Target, the GlcG protein from Helicobacter: MKKILMNICLCSFMFGALPQIPVLTGELAAKIAQESVRQCKNDGYAVSVTVVDNKGEILAVARSEESAPHTIQASFKKAYTATSMKNSTANIAQNIAEGKASEGLIKLNDNFVFLGGGLPIKFDDIVVGGVGVGGAPGGHLDEKCAQVGIDSIQMFLGE

Starting design, a 75-residue minibinder: PSLRELAEEVVDAFEEAVRTGDLREAKRAYRRLAARALPLGADEELKAAWEFYKKLKKGEAKEKDARKILDNFPN

Predicted starting complex, target first:
């Protein structure tokens, strides 16, 4: 039964060798969200920022009170997409435009959006979550704010 | 332990790491300080320790500079 499952389970499962992965905490997620909003405000933009864990569940949301309502959902979808596909939403959009990925990917999940401003959050090269920013006048500007938020927690990770 | 006491442990571990090249205790001590600093919003206090730690990983840290970190962690 289950030749593939038997081989993998025998090596990993019998002796408690399940992989352990780092988990993004709500406290670090809140800091990412706050620093991303602050950076975009300094750049002149009112944004919404959502941080999700590696399952796409919301850990933190921060927003400028002047951000447009649609940016709340956009920021979530950008974060969800970046986490799920383990890539920036700008890179995913570019790959589709270049024929390296299917346009049909958008039909796989209603939470997907292929607009710049979503970034995966990594620890030891493992995607532990994602951040999405919506509300700047271009996706590259949203993404810049998201990157500053990610960078702000590096000193607390101690890598 | 207080934030200052953790910073003192970091400085001691950093000085030892410069002398020996073994970063394991420096990494552990730094992460304890950083974990305490995060909920306190002590970003500016932690910054000198972070900059030293980055140099330490590159083999560029100078032992004489480690105690300056304590200037940011008052008694």
């Amino acid at each position: 039964m289950k030749k593939i499952l038997m081989n993998i389970c025998l090596c990993s499962f019998m002796f408690g060798a399940l992989p352990q992965i780092p988990v993004l905490t709500g406290e670090l997620a809140a800091k990412i969200a706050q620093e991303s909003v602050r950076q975009c405000k300094n750049d002149g933009y009112a944004v919404s920022v959502t941080v999700v864990d590696n399952k796409g569940e919301i850990l933190a949301v921060a927003r400028s009170e002047e951000s447009a309502p649609h940016t709340i959902q956009a920021s979530f979808k950008k974060a969800y997409t970046a986490t799920s596909m383990k890539n920036s939403t700008a890179n995913i959009a570019q790959n589709i435009a270049e024929g390296k990925a299917s346009e049909g990917l958008i039909k796989l999940n209603d939470n997907f959006v292929f607009l710049g401003g979503g970034l995966p959050i990594k620890f030891d090269d493992i995607v532990v979550g994602g951040v999405g920013v919506g509300g700047a006048p271009g996706g590259h500007l949203d993404e810049k704010c998201a990157q500053v938020g990610i960078d702000s927690i590096q000193m607390f990770l101690g890598e | 332990p207080s934030l200052r006491e953790l910073a003192e442990e970091v400085v001691d571990a950093f000085e030892e790491a410069v002398r020996t090249g073994d970063l394991r205790e420096a990494k552990r001590a730094y992460r304890r300080l950083a974990a305490r600093a995060l909920p306190l919003g002590a970003d500016e206090e932690l910054k000198a320790a972070w900059e030293f730690y980055k140099k330490l990983k590159k083999g560029e840290a100078k032992e004489k500079d480690a105690r300056k970190i304590l200037d940011n962690f008052p008694n």

The site lay on two target helices, one carrying E27, L28 and K31 and the other Q154 through L157, along with strand residue F123 and loop residues D124, G158 and E159. The binder faced it with helices 2 and 3. All the structures and binding effects here were computed, not measured.

Step 1 swapped L to F at position 38 and K to R at 57. In binder helix 2, L38 had rested against target E27, L28 and F156, while K57 in helix 3 had touched target E159 and hydrogen-bonded to its backbone. Following these swaps, the binder was predicted to bind more tightly, and both were carried forward. F38 kept the same partners and R57 kept the hydrogen bond. Binder R31 gained a salt bridge to E159, though binder Y53 lost its bond to the target's G158 backbone. A larger ring plausibly filled the greasy L28/F156 patch better, but neither swap was tested alone.

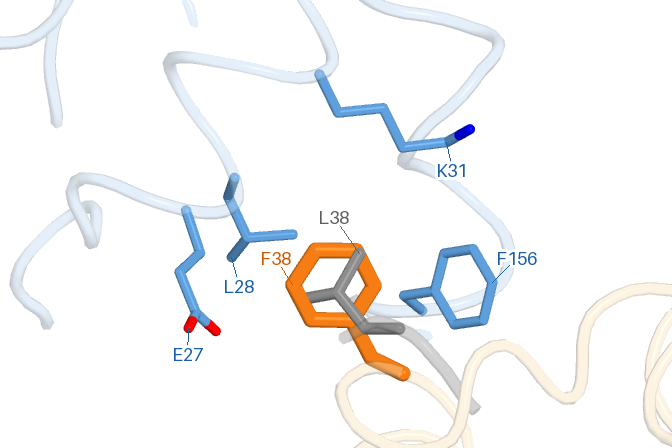
L to F at 38 beside target E27, L28, K31 and F156, with the old side chain gray, the new one orange and target residues blue. The close-ups each come from a single predicted structure, whose polar contacts are dashed; the text goes by what most predictions agree on, which may be fewer bonds.

Step 2 swapped K to F at 27, F to Y at 38 and R to E at 57. Binder K27, in helix 2, had formed a salt bridge with target D124, F38 had covered the greasy patch, and R57 had held the E159 backbone. Predicted affinity fell sharply relative to the best design so far. The variant could not be placed reliably on the target. Removing two positive charges from an acidic neighborhood, and adding a negative one, was a likely cause.

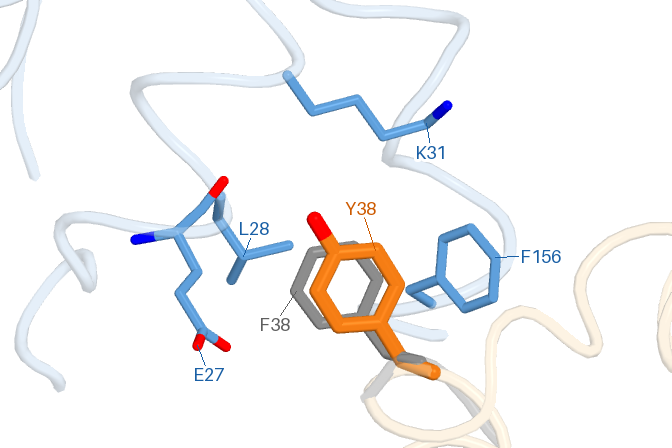
F to Y at 38, laid onto the earlier design's pose, with target E27, L28, K31 and F156.

Step 3 swapped F to D at 38 and W to N at 50. Binder F38 had met target E27, L28 and F156, and W50 in helix 3 had lain across target Q154, M155, G158 and E159. This variant was predicted to bind far less tightly, and its position on the target was uncertain. Small polar side chains probably could not replace the surface buried by two aromatic rings.

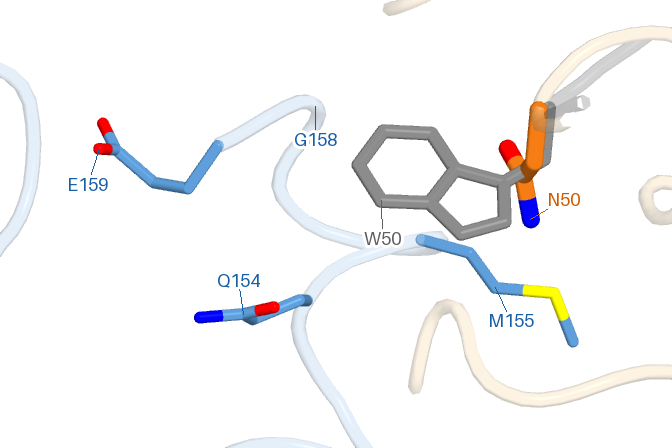
W to N at 50, laid onto the earlier design's pose, with target Q154, M155, G158 and E159.

Step 4 made three swaps in binder helix 3: D to G at 43, L to V at 46 and Y to L at 53. D43 had touched target F156, L46 both M155 and F156, and Y53 G158. Together the swaps made the modelled binding much weaker. G43 only grazed M155, V46 and L53 had no lasting partners, and the binder's K27 salt bridge disappeared too. Trimming so much from one helix face apparently unseated the binder.

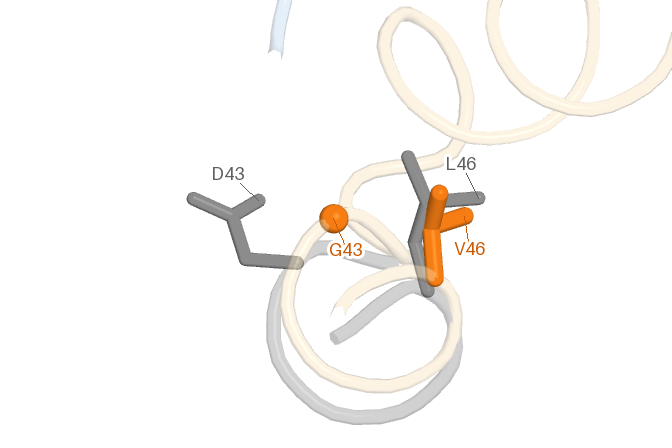
D to G at 43 and L to V at 46, with the old binder laid onto the new pose and no target residue near enough to draw.

Step 5 swapped A to V at 37, D to S at 43 and L to V at 46. Binder A37, in helix 2, had just brushed target F156, D43 had leaned on it, and L46 had spanned it and M155. After these swaps, the binder was expected to bind far more weakly. V37 and S43 kept much the same contacts, but V46 reached only M155. Valine may have been too short to span both residues, though the other swaps could have contributed.

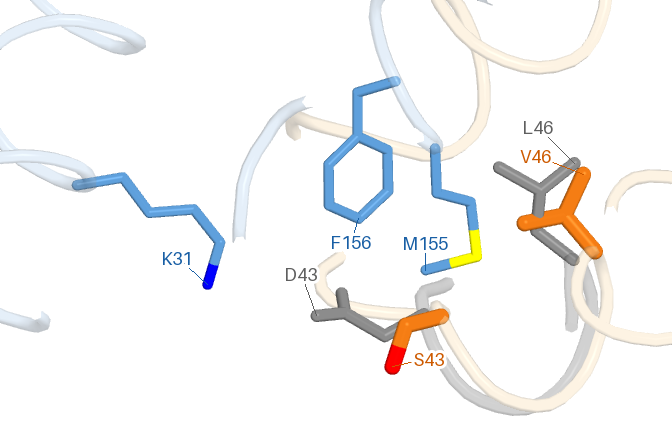
D to S at 43 and L to V at 46, with target K31, M155 and F156.

Step 6 swapped F to D at 38, K to Q at 47 and Y to F at 53. Binder F38 had sat on the greasy patch, K47 in helix 3 had skimmed target M155, and Y53 had lain against G158. Computed affinity fell. Q47 and F53 kept those contacts, while D38 put a negative charge near target E27. Repulsion and the missing ring probably both hurt. Binder A37 and P39 settled against F156, perhaps cushioning the loss.

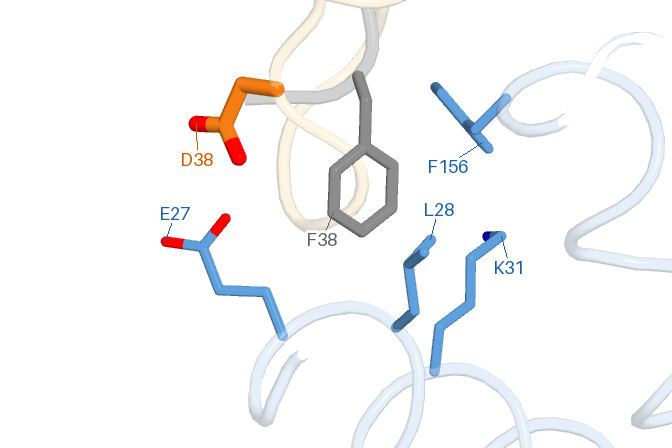
F to D at 38, with target E27, L28, K31 and F156.

Step 7 swapped R to H at 31 and D to E at 43. From helix 2, binder R31 had touched target F123, formed salt bridges with D124 and E159, and hydrogen-bonded to the L157 and G158 backbone. D43 had touched F156. The variant was predicted to bind much less tightly than the best design so far. E43 added contact with M155 and a salt bridge to target K31, but H31 hardly reached L157. Histidine, shorter and mostly neutral, likely could not sustain arginine's network.

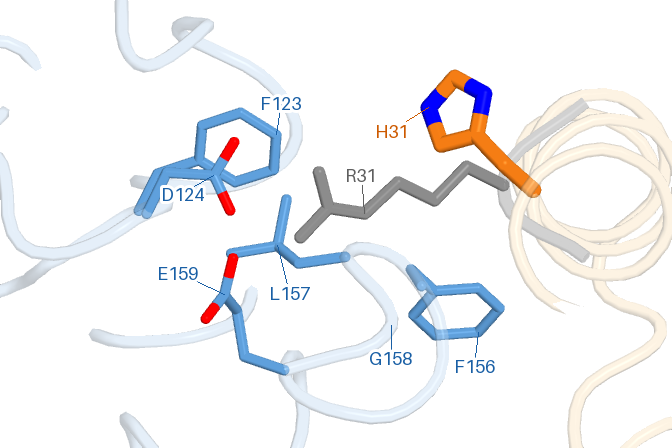
R to H at 31, with target F123, D124, F156, L157, G158 and E159.

Step 8 swapped K to D at 27 and A to M at 35, both in binder helix 2. K27 had paired with target D124, and A35 had grazed F156. The pair left the binder far weaker in the prediction. Neither new residue held onto the target, and binder R31 lost its backbone bonds and its E159 salt bridge. Reversing the charge facing D124 may have pushed this part of the helix away.

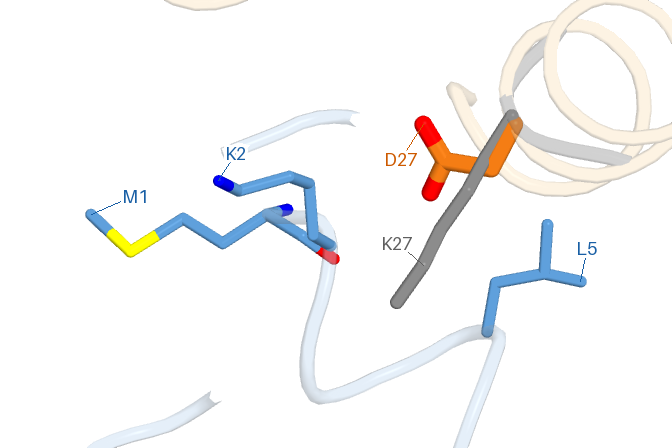
K to D at 27, with the old binder laid onto the new pose and target M1, K2 and L5 drawn.

Step 9 swapped Y to A at 30 and Y to S at 53. Both binder tyrosines had lain against target G158, and Y30, in helix 2, had also hydrogen-bonded to the M155 backbone. With these swaps, binding was predicted to be far looser, and no dependable docked arrangement emerged. Glycine leaves backbone exposed for a flat ring to cover, which alanine and serine were presumably too small to do.

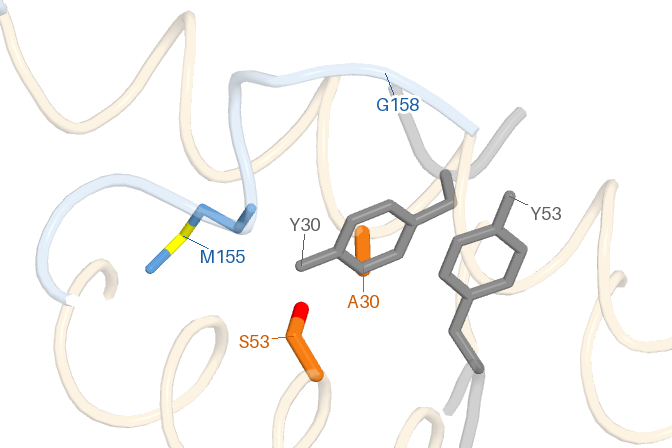
Y to A at 30 and Y to S at 53, with target M155 and G158.

Step 10 swapped R to P at 31, A to I at 34 and A to R at 35. Binder R31 had tied together the target's D124 and chain end, A34 had sat against F156, and A35 had brushed it. Expected affinity dropped steeply, and the model could not settle on a placement. Proline removed arginine's polar groups and probably distorted helix 2, while the larger neighbors may have crowded F156.

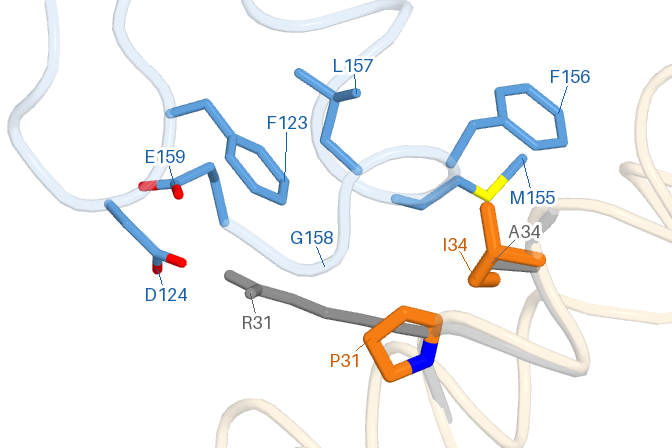
R to P at 31 and A to I at 34, laid onto the earlier design's pose, with target F123, D124 and M155 through E159.

Step 11 swapped V to A at 10, D to E at 43 and N to Y at 72. Binder V10 in helix 1 and N72 in helix 4 had no regular target partners, and D43 had touched F156. This variant was predicted to bind more tightly and became the best design so far. A10 and Y72 stayed off the interface, while E43 reached both M155 and F156. Glutamate's extra carbon was the most visible explanation, though indirect effects of the other swaps remained possible. In step 7, losing R31 may have masked any such benefit.

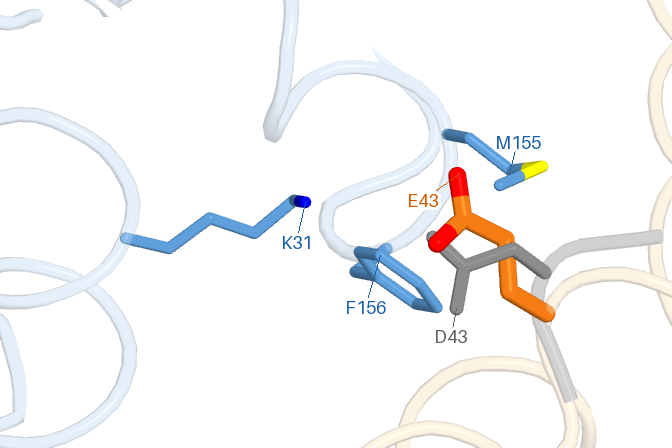
D to E at 43, with target K31, M155 and F156.

Step 12 swapped F to V at 38 and E to D at 43. Binder F38 had by then been touching target E27, L28, K31 and F156, and E43 both M155 and F156. The swaps greatly weakened predicted binding. Each new residue kept only F156, and binder A34 and Y53 lost their contacts. The shorter side chains seemingly left too much of the patch uncovered.

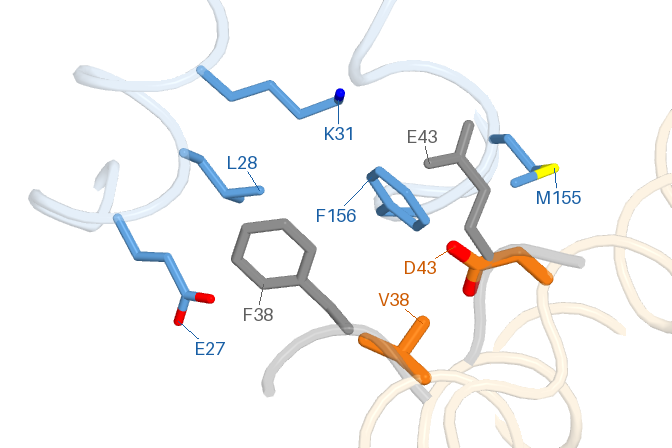
F to V at 38 and E to D at 43, with target E27, L28, K31, M155 and F156.

Step 13 swapped Y to F at 30 and E to D at 43. Binder Y30 had covered target G158 and bonded to the M155 backbone, while E43 had touched M155 and F156. Following this pair, the binder was expected to hold far less tightly. F30 still covered G158 but had no hydroxyl for the bond, D43 lost M155, and binder Y53 slipped off G158. Either small deletion could have been costly.

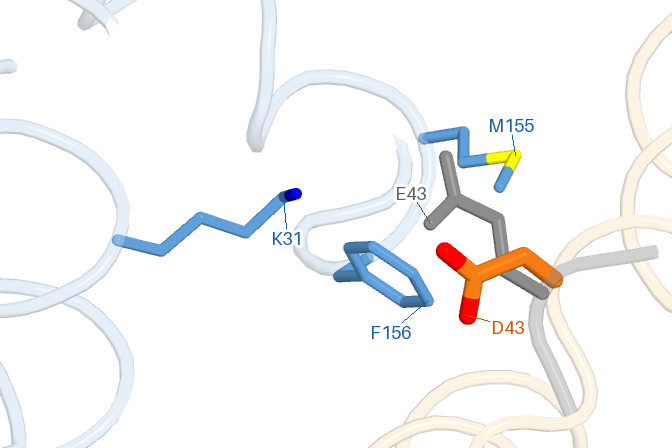
E to D at 43, with target K31, M155 and F156.

Step 14 swapped A to G at 34, P to M at 39 and L to D at 40, all in binder helix 2. Only A34 had a consistent target partner, F156. Predicted affinity stayed about level, and the swaps were not kept. G34 lightly brushed M155 and F156, M39 touched target E27, and D40 found no partner. These positions seemed tolerant, unless gains and losses canceled.

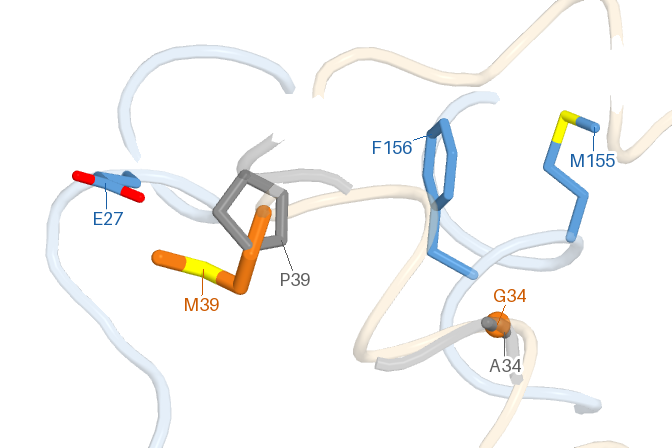
A to G at 34 and P to M at 39, with target E27, M155 and F156.

Step 15 swapped F to P at 38, E to D at 43 and L to Y at 46. All three original binder residues had surrounded target F156, with E43 and L46 also on M155. The variant was computed to bind far less tightly and had no trustworthy placement. Losing the ring, putting proline in a helix and forcing tyrosine into leucine's space could each have disrupted this cluster.

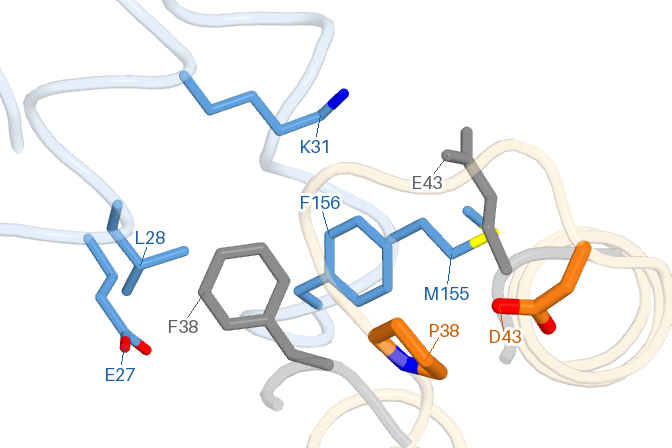
F to P at 38 and E to D at 43, laid onto the earlier design's pose, with target E27, L28, K31, M155 and F156.

Step 16 swapped A to G at 34 and P to E at 39. Binder A34 had sat against target F156, and P39 had no regular partner. The swaps strengthened predicted binding and were kept. G34 only skimmed M155 and F156, and E39 stayed clear of the target, so the contacts did not explain the gain. G34 had also appeared in step 14 without a net improvement.

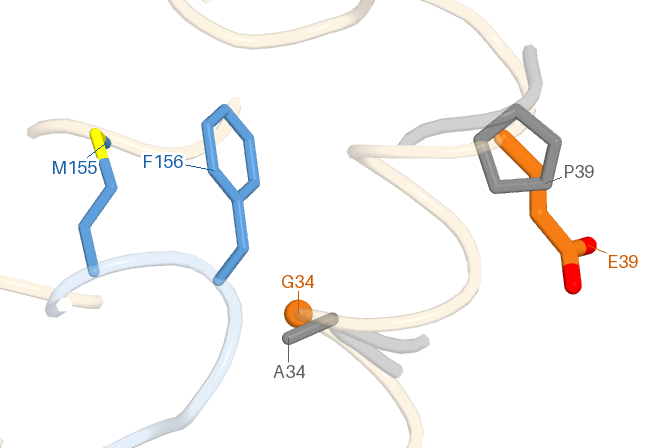
A to G at 34 and P to E at 39, with target M155 and F156.

That left the best design overall, with a confidently modelled interface and predicted binding far stronger than at the start: PSLRELAEEAVDAFEEAVRTGDLREAKRAYRRLGARAFELGAEEELKAAWEFYKKLRKGEAKEKDARKILDYFPN

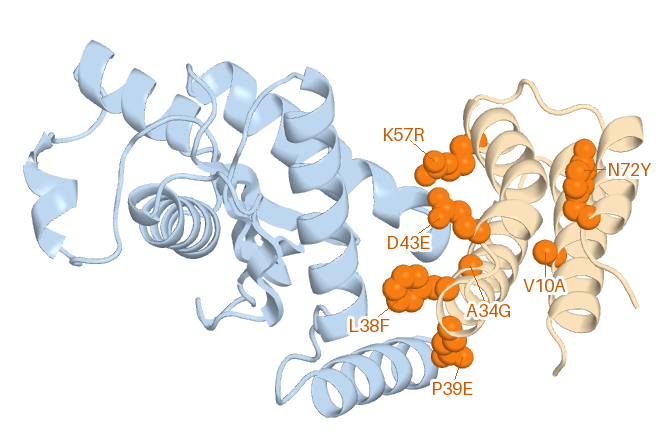
The final complex, with the target pale blue, the binder pale orange and side chains that differ from the start as orange spheres.

Since the swaps always came in groups, the lessons for single positions were inferences. Around target L28, M155 and F156, the predictions favored phenylalanine at binder position 38, leucine at 46 and glutamate at 43, which in the final model also formed a salt bridge with target K31. Over Q154, M155 and G158, they favored aromatic cover from binder W50, Y53 and Y30, the last with its hydroxyl bonded to the M155 backbone. Toward the acidic D124 and E159, they favored positive side chains: lysine at binder position 27 and arginine at 31 and 57.

Position 34 tolerated the small alanine and glycine. The predictions went against variants with an acid at 27, 38 or 57, proline at 31 or 38, or shorter side chains in place of those covering M155, F156 and G158.